The target was a PqqD family protein.

Target sequence: MNLEELAGSFPVRLPVWWGRRGAPGPHPELEGVTGRFVVIRHPKKFKRFEGVLAKIMRAPKELRRPLDDMNSLLWELCDGSRTFEEICALLDSTFHERIAPVKDRTAAAITRLNQLGLIGLSHKQFDGEWESGPGIDPSGELEAPDEKLNLDWD

Starting binder, a 93-residue minibinder: SELKEEFIKKVEKYIEALEGMGFDDEALEKFKALAKFVKENMEDTEEVISLLKEVKSASKKVSDENIKRILLTGFYQLVKIFKRYIEEKEEKQ

Nothing was measured in the laboratory; all structures and all effects on binding were computed.

The first mutant carried R69Y. In helix 4 of the binder, R69 had hydrogen-bonded to the backbone of target residues P15 and G117. The change was predicted to be deleterious, and the starting design remained the baseline. The mutant could not be placed reliably on the target, perhaps because a rigid tyrosine cannot reach backbone carbonyls as a flexible arginine can.

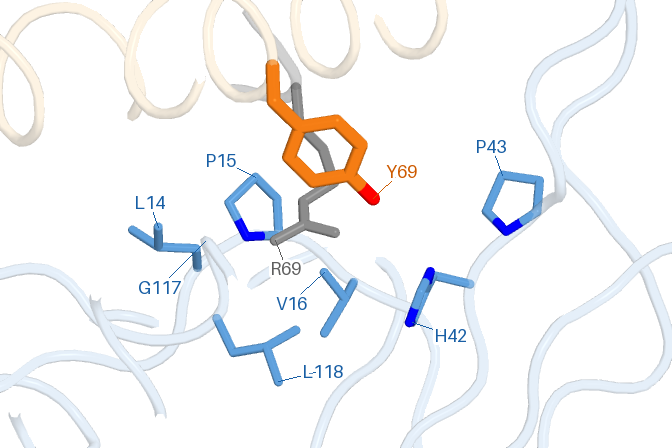
R69Y near target L14, P15, V16 and G117, with the old side chain in gray, the new one in orange and target residues in blue. Here and below, any dashes link polar atoms that lie close in one sampled model; a bond that most other predictions lack is treated as absent in the text.

M21I altered a helix 1 methionine that lay in light contact with target V12, L14, L121 and S122. The calculation strongly disfavored it. No dependable binding mode emerged, suggesting that this largely nonpolar spot accepts a slender, flexible chain more readily than a β-branched one.

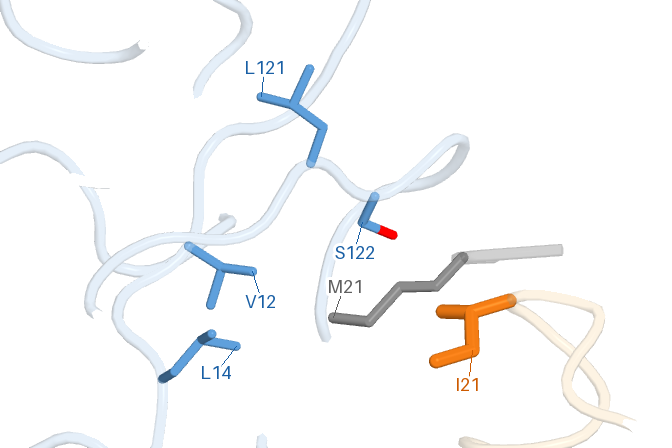
M21I with target V12, L14, L121 and S122.

A17K and K53F were combined. In helix 1, A17 had packed against target F126 and W130, whereas K53 in helix 3 had no stable partner. The result was a large predicted loss, with the binder's placement uncertain. Forcing a long, charged side chain against the aromatic pair was a plausible cause, although neither change was examined alone.

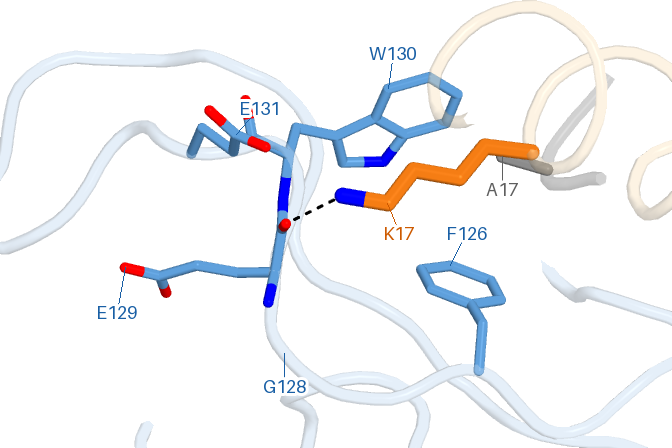
A17K with the target segment around F126 and W130.

R69Y was then paired with I86L, both in helix 4, replacing the arginine bonded to the target backbone and an isoleucine with no persistent contact. The pair was predicted to destabilize the complex. The binding mode was again unresolved, and the loss of arginine could have sufficed to explain this.

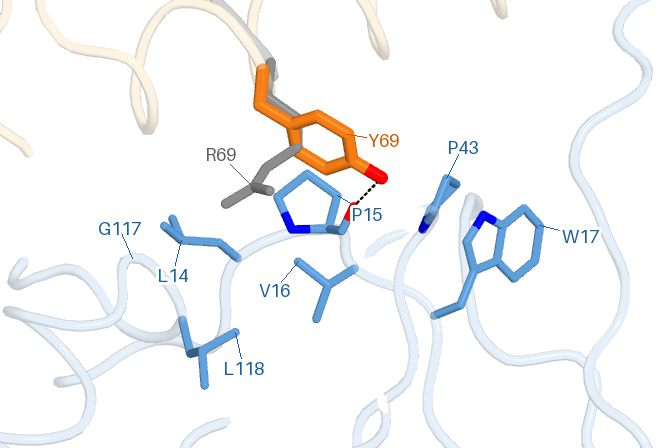
R69Y with target L14, P15, V16, W17 and G117.

G22A and K60E changed a loop glycine that grazed target H123 and a helix 3 lysine that made no steady contact. This mutant was predicted to be neutral and was not retained. A22 still only grazed H123 and E60 found no partner, consistent with peripheral positions, although binder V79 now touched target W153.

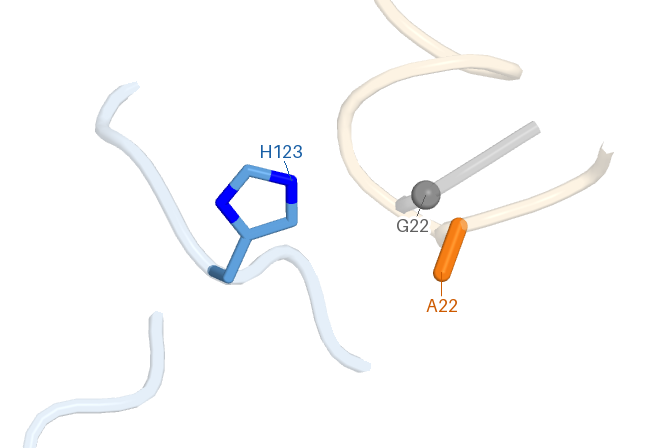
G22A beside target H123.

K56N replaced another helix 3 lysine without a lasting target contact. The calculation was indifferent to it, and the baseline stood. N56 merely brushed target D152, probably too lightly to matter.

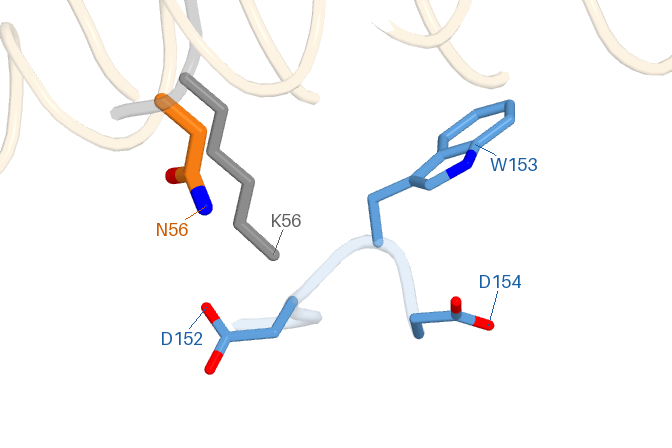
K56N with target D152, W153 and D154.

L72K changed a helix 4 leucine that had not engaged the target consistently. It produced a predicted gain and became the baseline. K72 packed against target W153, while binder L52, K53 and S59 gained contacts with target L151, N150 and W153, respectively. Lysine can lay its aliphatic stem and charged tip against an indole ring, which may have helped secure the target's C-terminal tail beside helices 3 and 4.

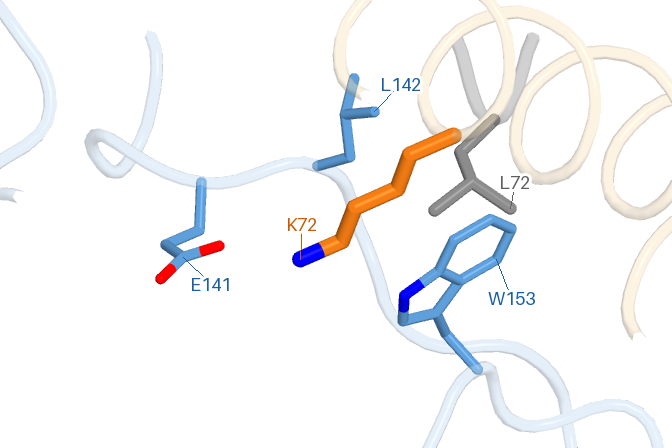
L72K with target E141, L142 and W153.

G20K was made in helix 1, where the glycine backbone had hydrogen-bonded to target S122 and H123. It was predicted to be strongly deleterious. No reliable complex was obtained; a side chain as long as lysine may have obstructed the close approach of the two backbones.

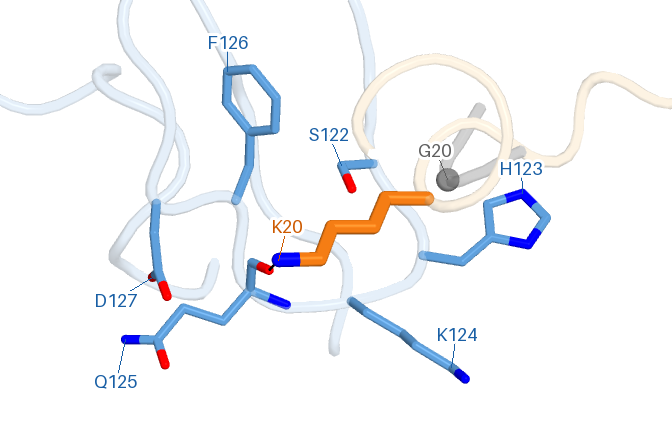
G20K with target residues S122 through D127.

F75M and K83F were introduced together in helix 4. F75 had packed against target L151 and W153, and K83 had formed a salt bridge with target D146. The calculation disfavored the mutant. Neither new residue held a contact, and binder L52, K53 and K60 lost interactions with the tail. Helix 1 gained salt bridges to target K124 and D127, but these apparently did not offset the looser hold on the tail.

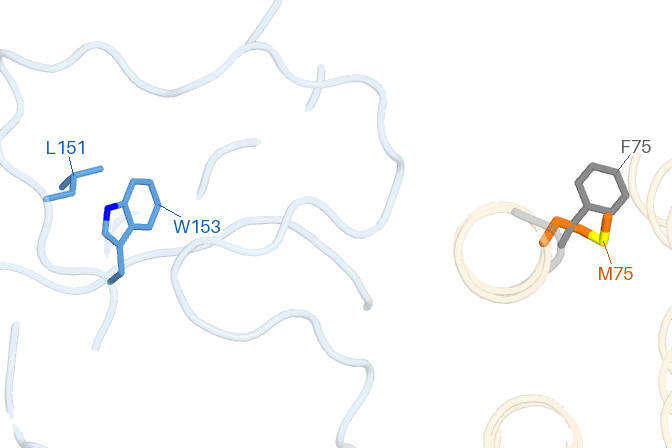
F75M with target L151 and W153.

T73M lengthened a helix 4 residue that had rested against target P15. A predicted loss followed. M73 packed against target P138 instead, suggesting that the compact threonine better fitted the short distance to P15.

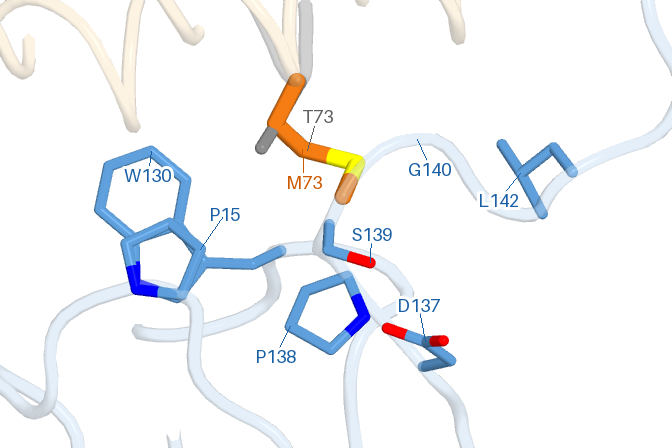
T73M with target P15, W130 and P138.

G20N and N66S changed the glycine bonded to target S122 and H123 and a helix 4 asparagine packed against target L14. Together they were predicted to stabilize the complex, and both entered the baseline. N20 kept the backbone bonding to H123, so glycine was not required there. S66 hydrogen-bonded to target N114 and to the backbone of N114 and I119. Binder K13, M21 and R69 gained packing on target F126, G120 and G117, respectively, while binder I70 lost target W130. The small serine may have allowed closer seating, though this mutant did not separate the two changes.

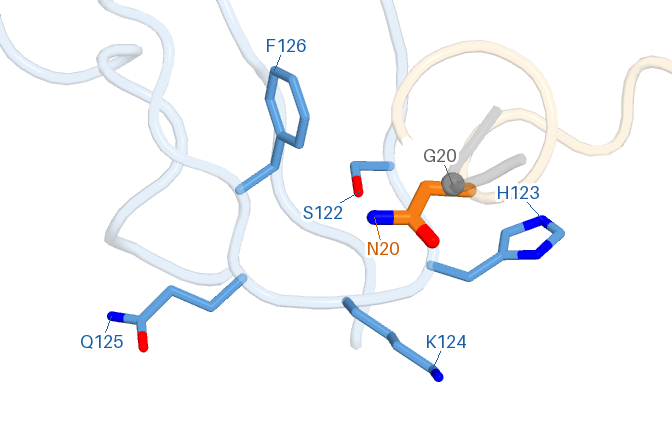
G20N with target residues S122 through F126.

K60E and S66Q came next. K60 by then packed against target W153 and bonded to its backbone, while S66 bridged target N114 and I119. The combination was predicted to be deleterious. E60 lost the backbone bond and lay near the like charge of target D154. Q66 retained N114 and touched L14 but lost I119. Despite new contacts by binder K56 and R69, either charge repulsion or extra bulk at position 66 could have accounted for the result.

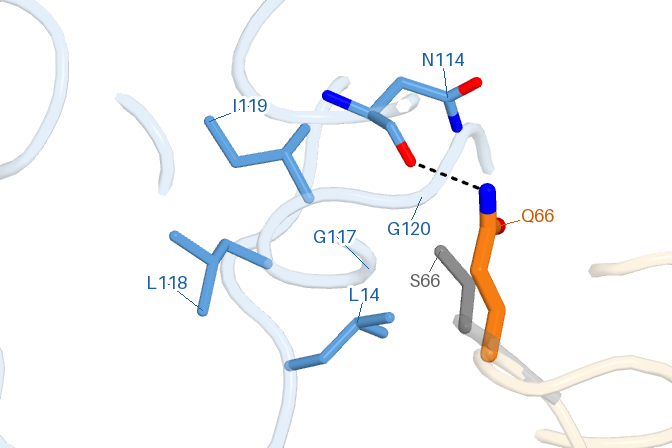
S66Q with target L14, N114, G117 and I119.

F75I and K83E replaced the phenylalanine on target L151 and W153 and the lysine paired with target D146. The predicted effect was neutral, and the baseline was kept. I75 made no steady contact, but E83 packed against target P145 and L149 and bonded to the D146 backbone. New contacts with target P15 and K124 may have balanced losses at L151 and W153. Neither F75 nor the salt bridge therefore appeared indispensable.

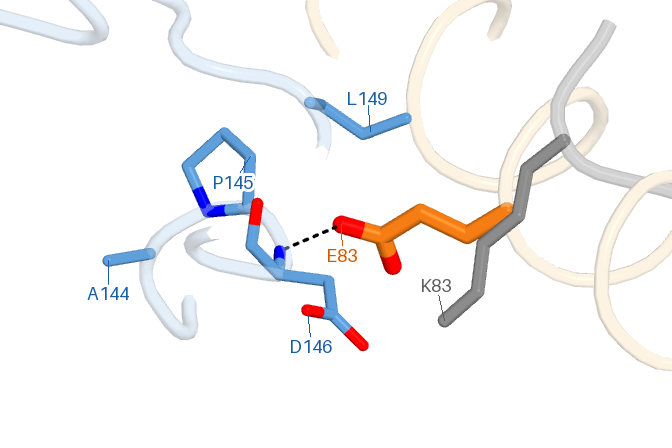
K83E with target A144, P145, D146 and L149.

S66N restored the original asparagine in place of the serine bonded to target N114 and I119. The reversion was disfavored by the calculation. N66 kept a bond to the N114 backbone and touched target G117, but the I119 bond disappeared, as did the packing of binder M21 on target G120. This isolated a predicted benefit of serine, whose short hydroxyl side chain probably fitted the site better than an amide.

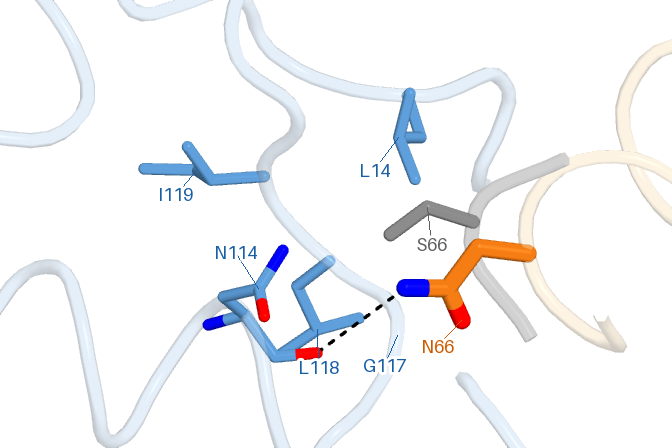
S66N with target L14, N114, G117 and I119.

E16D shortened a helix 1 glutamate that had packed against target F126. It was predicted to destabilize the complex. D16 scarcely reached the ring. Because the charge was unchanged, the missing methylene was the likely cause.

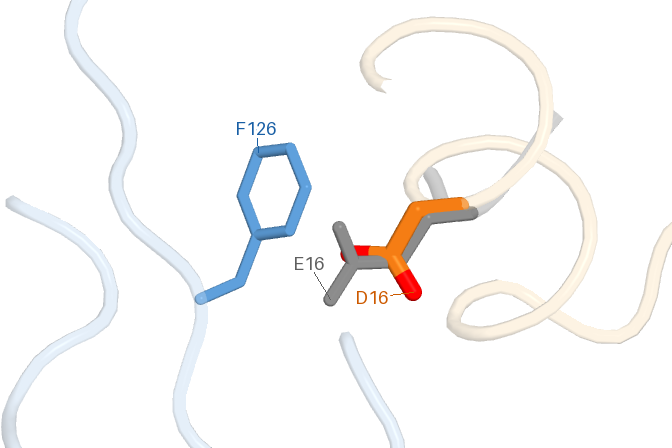
E16D beside target F126.

Y76Q replaced a helix 4 tyrosine that had packed against target L142, P145 and W153. The change was predicted to be beneficial and was carried forward. Q76 only skimmed W153, and binder R69 and V79 lost packing on target G117 and P145, but binder I49 and F82 both gained target L151. Removing the ring may have let the tail settle better, although the contacts did not clearly explain the gain.

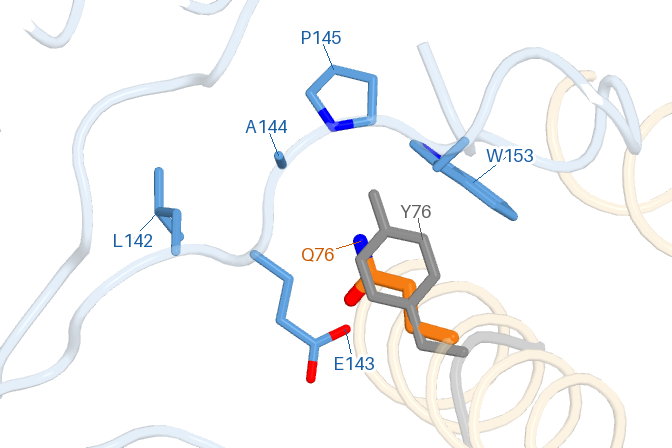
Y76Q with target L142, P145 and W153.

K68L changed a helix 4 lysine that lacked a stable target partner. It gave neither a predicted gain nor a loss and was not kept. L68 packed against target W153, which may already have been adequately covered.

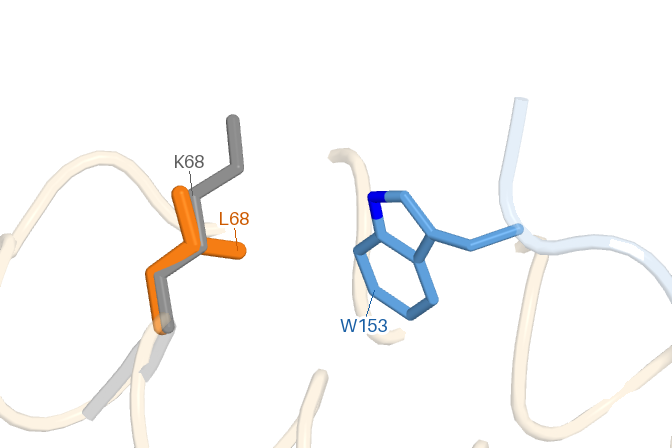
K68L beside target W153.

L78A and I86L were combined in helix 4, where L78 had no steady target contact and I86 now packed against target L149. The calculation favored the pair, which became the baseline. A78 stayed off the interface and L86 remained on L149. Binder E65 gained target Q115, while binder R69 lost a bond to the target L116 backbone and binder F82 lost target L151. These shifts offered no clear explanation, and neither change could be credited alone.

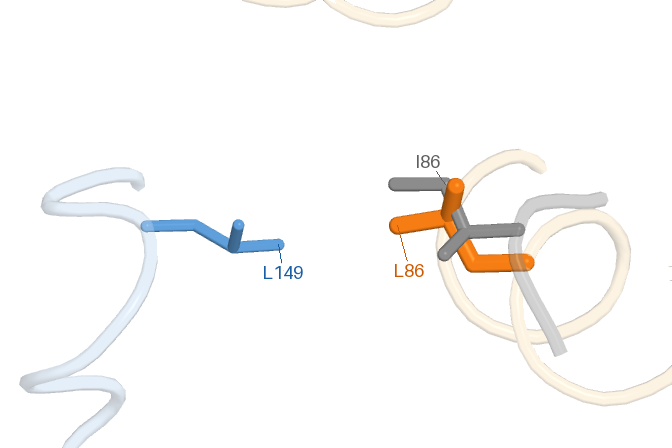
I86L beside target L149.

That mutant was the best overall, carrying G20N, N66S, L72K, Y76Q, L78A and I86L. It showed a large predicted gain over the starting design, and its interface was modelled with confidence.

Final sequence: SELKEEFIKKVEKYIEALENMGFDDEALEKFKALAKFVKENMEDTEEVISLLKEVKSASKKVSDESIKRILKTGFQQAVKIFKRYLEEKEEKQ

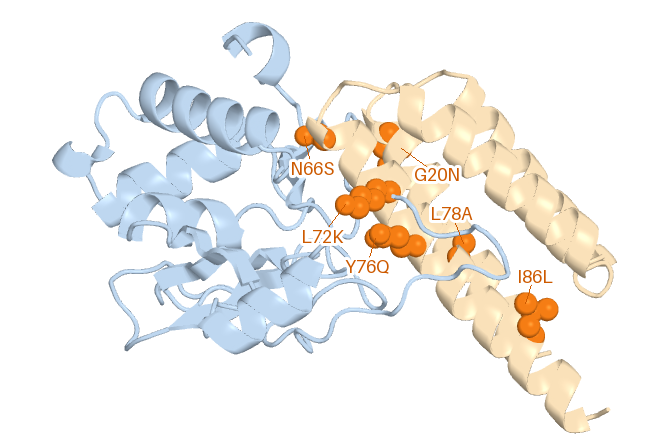
The final complex, with the target in pale blue, the binder in pale orange and side chains that differ from the start as orange spheres.

Overall, the predictions favored a binder that engaged three regions of this target. At target F126 and W130, they favored packing by binder K13, Y14, a full-length glutamate at 16 and probably a small residue at 17, with K13 also pairing with target D127. Alongside, binder position 20 needed to keep its backbone bond to target H123, accepting glycine or asparagine but not lysine, and position 21 preferred methionine to isoleucine.

Around target L14, P15 and N114 to I119, the predictions favored a small hydroxyl side chain at binder position 66, arginine at 69 to reach the target backbone, and a compact threonine at 73. Asparagine, tyrosine and methionine, respectively, were disfavored at these positions.

At the target's tail, the preferred design placed lysines at binder positions 56, 60 and 72 against W153, nonpolar residues at 52, 75 and 79 against L151, and K83 and L86 near D146 and L149. Glutamine was favored over tyrosine at 76, and further hydrophobic contact from 68 brought no predicted benefit. Losing tail contacts from both 75 and 83 was disfavored, as was, less certainly, an acidic residue at 60 once it lay near target D154.